The surface that the binder covers on bacterial coenzyme PQQ synthesis protein D (PqqD) combines a small sheet with a neighbouring helix. A 76-residue minibinder lays a helix across the sheet and pairs a strand with its edge. Nothing here comes from an assay: a model predicts every structure and every effect on binding.

Target: MKLKDGLIYREEDSVIFDTEKGKLIELNESANEIIKRLNNKTKRQIIEELKCLYPDSLEEEIEKFFEEFISDARKEGIIYE

Starting binder: MSLEEKIRKKLKEAAKKFPDVTEEWVDIKSRIFARLLLEEYEEEGENVKPYIESIELKPLPFGRWVISIPALKDLQ

The two are predicted to dock like this:
Amino acid sequence: MKLKDGLIYREEDSVIFDTEKGKLIELNESANEIIKRLNNKTKRQIIEELKCLYPDSLEEEIEKFFEEFISDARKEGIIYE
Amino acid sequence: MSLEEKIRKKLKEAAKKFPDVTEEWVDIKSRIFARLLLEEYEEEGENVKPYIESIELKPLPFGRWVISIPALKDLQ
């Protein structure tokens, strides 16, 4: 899983800017935590870090959120694979 | 009218049908979007104001908004 080439990601603003499509996408907090790790960490590593960030959530709930987010992000054309 | 003010006006209009979008959100995102456009296009000597004809909001399944400027791709 990787960000589509050519996107502009600004972690401090929680936004992705797609200059080719003229779109600005605002990420909620948990989506931003996933996106900032996407290019340099595995799915397992990302989920383990999310467990540390959201200790009140079950691992299964975090995994479900991760998969739903990735599916939606793929539909929006911001990730490939 | 500054680029930020133009974007804010368009974004506020688009947000009217989304009651959970606050004026604070509009102000913040207008500033961010204007800054990004200036950084990306003023280096090349482009003026993006004429291309900001409309802005759309789209709710996402994870509660995020998409701002689309359909005419912007004509700069390329």

Substitutions always refer to the binder, and each round is made from, and compared with, the best design so far.

## Round 1

What do F62Y, in the loop between the binder's strands, and R64K, in its second strand, achieve?

Result: Predicted affinity is about the same, so neither is kept. Tyr62 hydrogen-bonds to the target's Glu68 but gives up phenylalanine's contacts with Asn28, Phe69 and Asp72. Lys64 lacks arginine's salt bridge to the target's Glu26. Gains and losses may cancel.

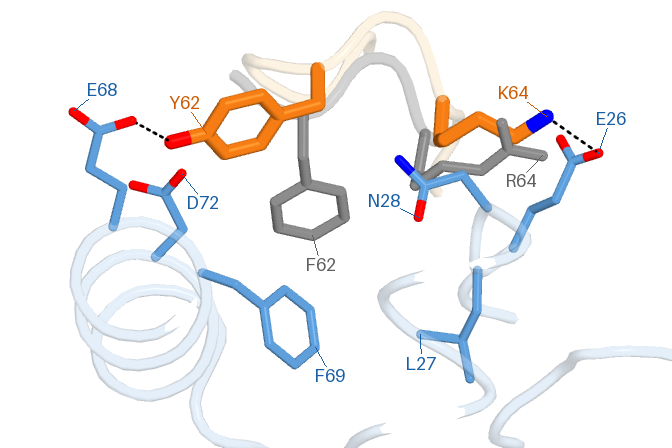
F62Y and R64K near the target's Glu26, Asn28 and Glu68, with old side chains gray, new ones orange and target residues blue. Throughout, dashed lines are the polar contacts of just the one model drawn; a bond that most other predictions lack is treated as absent in the text.

## Round 2

How does the binder's interface helix respond to I32P and L36F?

Result: Predicted affinity is far lower, and both are dropped. Ile32 lies against the target's Asp13 and Val15, and Leu36 against Arg10 and Phe17, but the variant has no reliable placement. Proline disrupts helices, making it a plausible, unisolated cause.

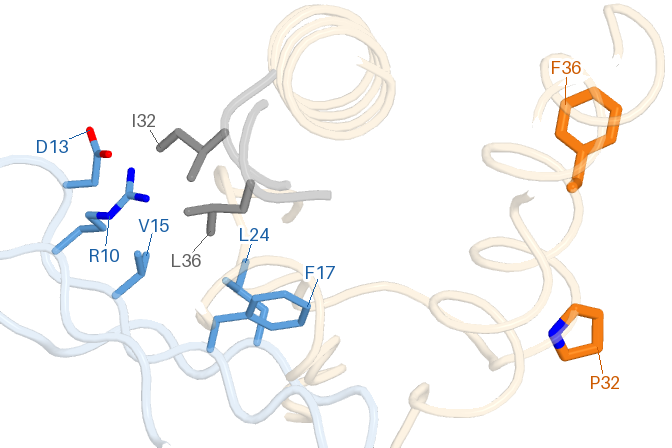
I32P and L36F laid onto the earlier pose, near the target's Arg10, Asp13, Val15 and Phe17.

## Round 3

What follows from K58R in the binder's first strand?

Result: It comes out ahead in the prediction and is carried forward. Lys58 makes no lasting target contact, whereas Arg58 forms a salt bridge with the target's Glu76. Arginine's longer reach probably pays off despite the nearby positive charge of the target's Lys23.

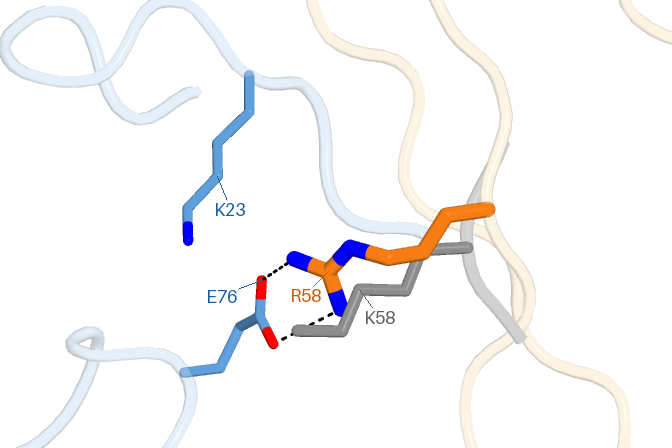
K58R with the target's Lys23 and Glu76.

## Round 4

What happens with K29H and I32R in the binder's helix?

Result: The prediction hardly moves, and neither stays. His29 replaces a salt bridge to the target's Glu26 with a hydrogen bond. Arg32 adds a salt bridge to isoleucine's packing on the target's Asp13, but the binder's Arg35 loses its own, suggesting a mere exchange of partners.

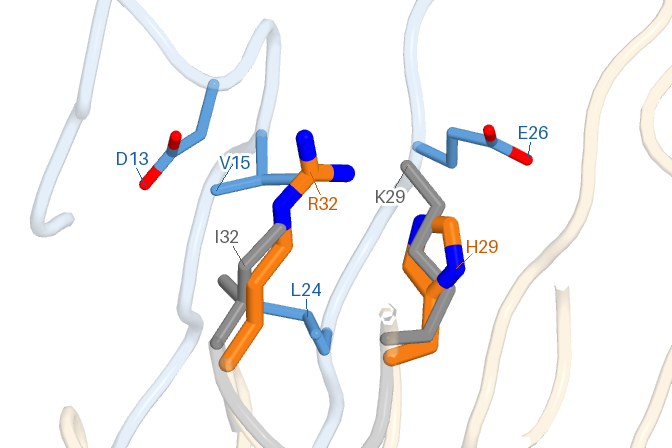
K29H and I32R near the target's Asp13 and Glu26.

## Round 5

How do L60I and I69L, one in each binder strand, fare?

Result: Predicted affinity is lower, so the pair is set aside. Position 60 only grazes the target either way, while Leu69 keeps the backbone bond to the target's Gly22 and adds packing there. The binder's Leu72 loses contact with that glycine, and its Trp65 loses a hydrogen bond to Glu26, perhaps reflecting a shifted strand.

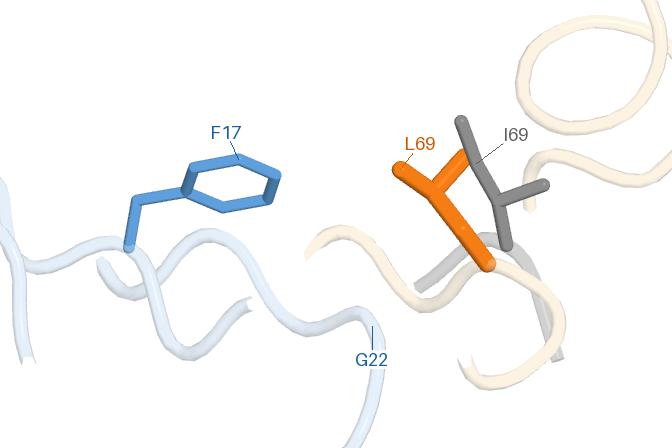
I69L beside the target's Phe17 and Gly22.

## Round 6

What does W25K do in the binder's helix?

Result: The design falls far behind in the prediction and is discarded. Trp25 packs against and hydrogen-bonds to the target's Glu26. Lysine could in principle pair with that acid, but no dependable complex emerges to show its contacts.

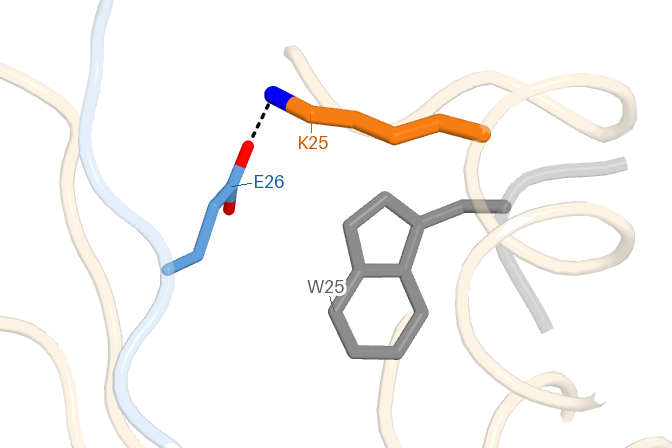
W25K with the target's Glu26.

## Round 7

And if W25K comes with K29L, one helical turn away?

Result: Predicted affinity is higher, and both are adopted. Lys25 replaces tryptophan's contacts with a salt bridge to the target's Glu26, while Leu29 surrenders lysine's bridge and only brushes Leu24 and Glu26. K29L is the sole difference from round 6, so it rescues Lys25, possibly by removing repulsion between two lysines sharing one acid.

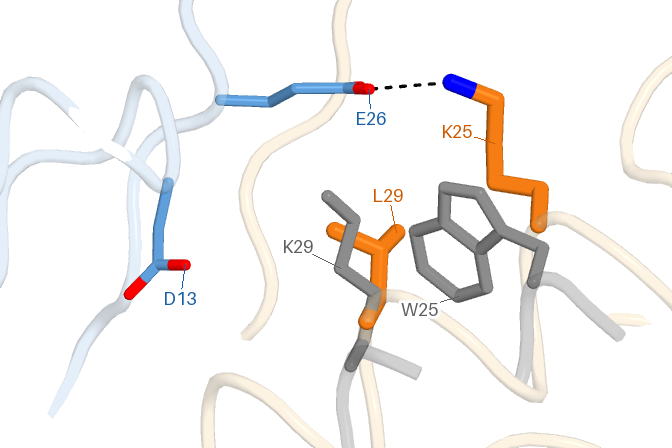
W25K and K29L near the target's Asp13 and Glu26.

## Round 8

Where do R35D and E40W, further along the binder's helix, lead?

Result: They lead to much lower predicted affinity and are not retained. Asp35 forfeits arginine's salt bridge to the target's Asp13. Trp40 packs on the target's Phe17 and Thr19 instead of Ile8, and neither it nor the binder's Glu39 now bridges to Arg10. The new packing apparently cannot replace those charge pairs.

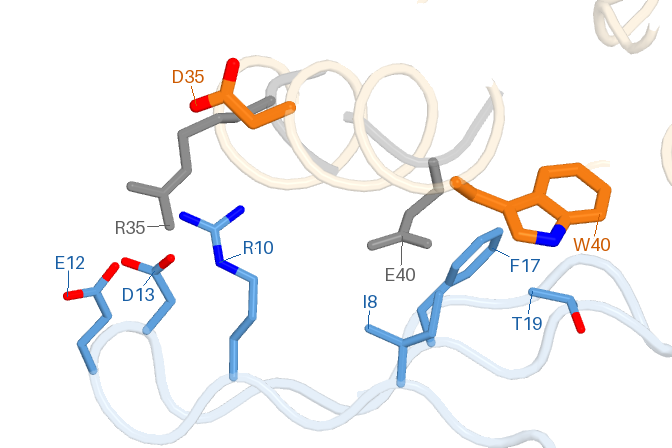
R35D and E40W near the target's Arg10, Asp13, Phe17 and Thr19.

## Round 9

What comes of reversing two charges on that helix with E39R and E40R?

Result: The variant finishes far behind in the prediction and is dropped. Both glutamates form salt bridges with the target's Arg10, so arginines would probably repel it. That remains an inference, since the variant cannot be placed with confidence.

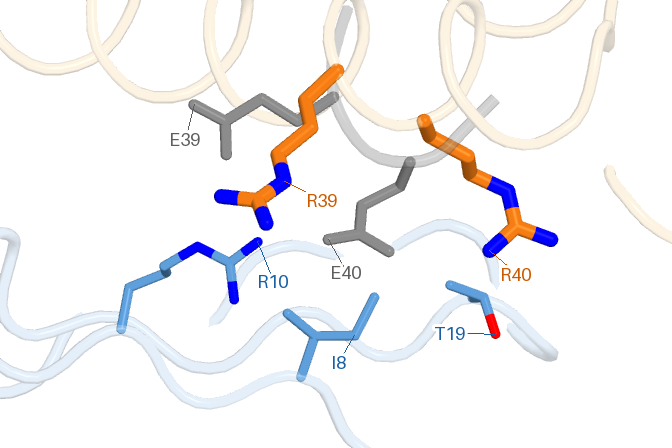
E39R and E40R laid onto the earlier pose, near the target's Ile8, Arg10 and Thr19.

## Round 10

What is the effect of F62Y with Q76E, at the binder's C-terminus?

Result: Predicted affinity is essentially unchanged, and neither is adopted. Phe62 now rests on the target's Phe65 and Glu68; tyrosine keeps the first contact and hydrogen-bonds to the glutamate, again without evident benefit. Neither residue at the binder's position 76 holds a steady contact.

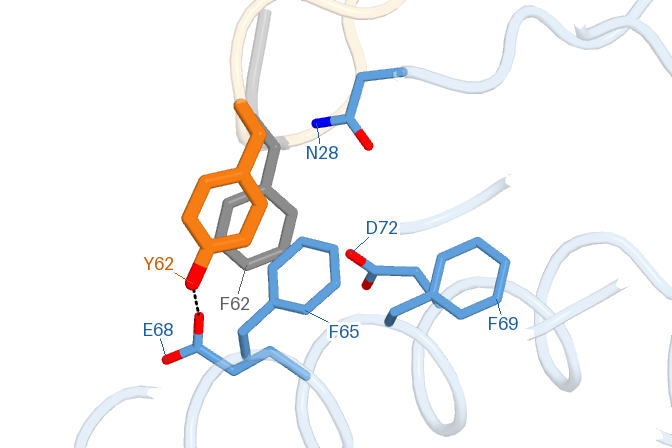
F62Y near the target's Phe65 and Glu68.

## Round 11

How do L36F in the binder's helix and W65Y in its second strand play out?

Result: Predicted affinity drops sharply, so both go. Phe36 adds the target's Ile8 to leucine's contacts with Arg10 and Phe17. Tyr65 retains strand pairing with the target's Glu26 but loses a further hydrogen bond to it, and the binder's Arg64 and Val66 lose contacts too. Either substitution might unsettle the sheet edge.

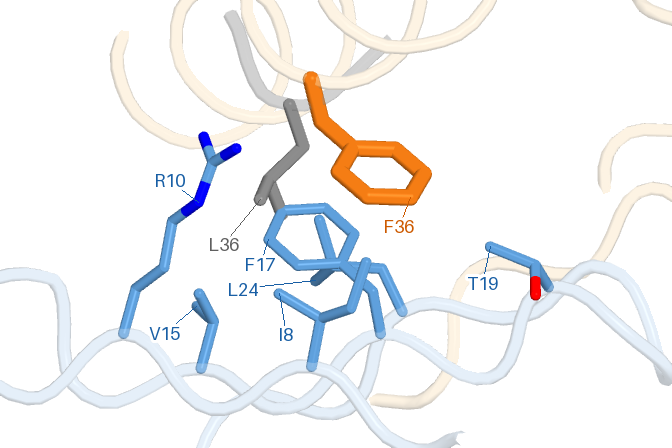
L36F near the target's Ile8, Arg10 and Phe17.

## Round 12

What changes with F33M in the binder's helix and F62W in the loop between its strands?

Result: The prediction puts this pair far behind, and it is abandoned. Met33 keeps the target's Leu24 but loses phenylalanine's contact with Phe17. Trp62 spreads beyond the target's Phe65 to Ile25, Leu27 and Phe69, among others, while the binder's Pro61 and Arg64 lose contacts. Lost aromatic packing or a displaced loop could be responsible.

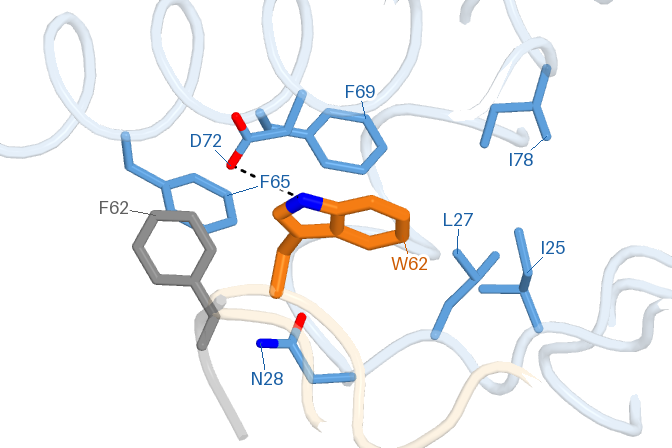
F62W near the target's Ile25, Leu27, Phe65 and Phe69.

## Round 13

What about E40D in the binder's helix, together with L60K in its first strand?

Result: Much lower affinity is predicted, and neither is carried forward. Asp40 seems too short to keep glutamate's packing on the target's Ile8 and salt bridge to Arg10. Lys60 turns packing on the target's Glu76 into a salt bridge, though the binder's Arg58 already serves that acid.

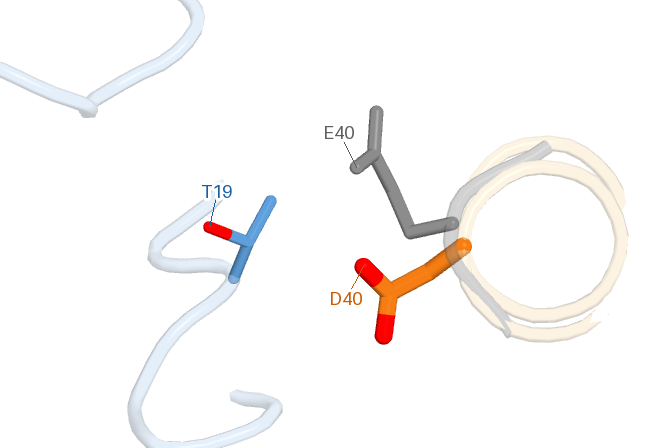
E40D near the target's Thr19, with the old binder laid onto the new pose.

## Round 14

How does the binder take L37A in its helix and S68F in its second strand?

Result: It comes out far behind in the prediction, and both are discarded. Ala37 loses leucine's packing on the target's Phe17. Phe68, like serine, only skims the target around Gly22 and Lys23, so its bulk probably offers little compensation.

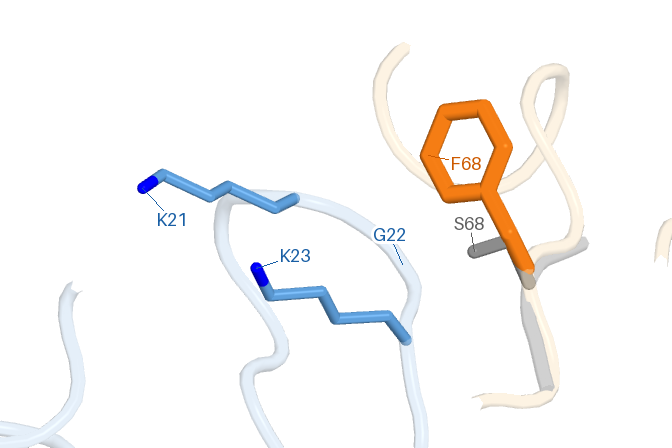
S68F beside the target's Lys21, Gly22 and Lys23.

## Round 15

What do L36A in the binder's helix and R64M in its second strand bring?

Result: Predicted affinity stays roughly level, and neither is kept. Ala36 retains only faint contact with the target's Arg10 and Phe17. Met64 loses arginine's hydrogen bond to the target's Glu26 backbone but preserves its packing and adds Ala31. Both may be tolerated, or their effects may offset.

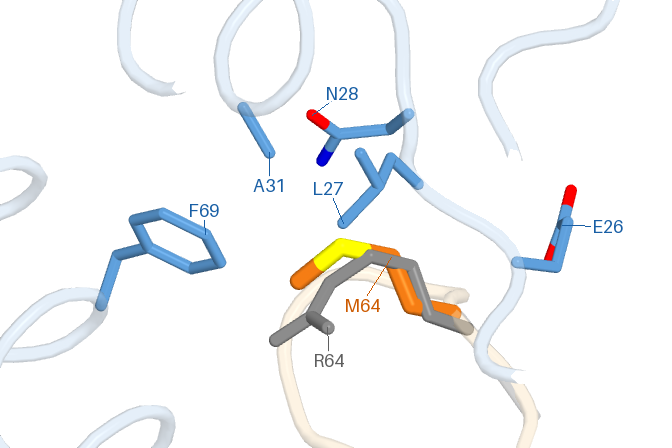
R64M near the target's Glu26, Leu27, Asn28, Ala31 and Phe69.

## Round 16

What happens with M1Q at the binder's N-terminus and P61S in its first strand?

Result: The pair comes out ahead in the prediction and is kept. Position 1 has no lasting target contact either way. Pro61 merely packs on the target's Asp72, whereas serine hydrogen-bonds to it through both backbone and side chain. Proline lacks those donors, so P61S is the likelier cause, although it is not tested alone.

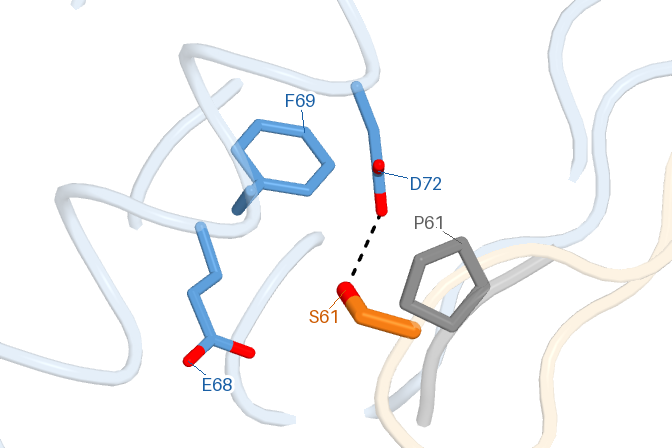
P61S near the target's Glu68, Phe69 and Asp72.

## The best design and its lessons

The best design carries M1Q, W25K, K29L, K58R and P61S. Its modelled interface is confident, and its predicted affinity is far higher than at the start.

Final binder: QSLEEKIRKKLKEAAKKFPDVTEEKVDILSRIFARLLLEEYEEEGENVKPYIESIELRPLSFGRWVISIPALKDLQ

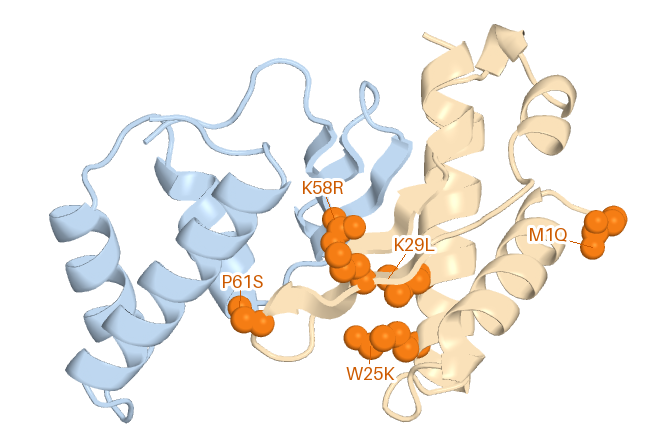
The whole final complex, with the target pale blue, the binder pale orange and side chains that differ from the start as orange spheres.

The predictions favor a binder whose Trp65, Ile67 and Ile69 pair backbones with the target's Glu26, Leu24 and Gly22, while hydrophobic Phe33 and Leu37 cover the target's Phe17. Around this core they favor complementary polar partners: binder Lys25, accompanied by Leu29, for Glu26; Arg35 for Asp13; full-length glutamates at 39 and 40 near Arg10; Arg58 for Glu76; and hydrogen-bond donors at 61 for Asp72. The binder's position 64 appears to accept several long side chains, and position 62 either phenylalanine or tyrosine.

They disfavor lysines at both 25 and 29. With less certainty, because the substitutions come in pairs, they also disfavor proline in the helix, reversed charges facing the target's Arg10 or Asp13, lost packing from binder positions 33 and 37, and larger side chains at 36 or tryptophan at 62, where extra contacts accompany lower predicted affinity.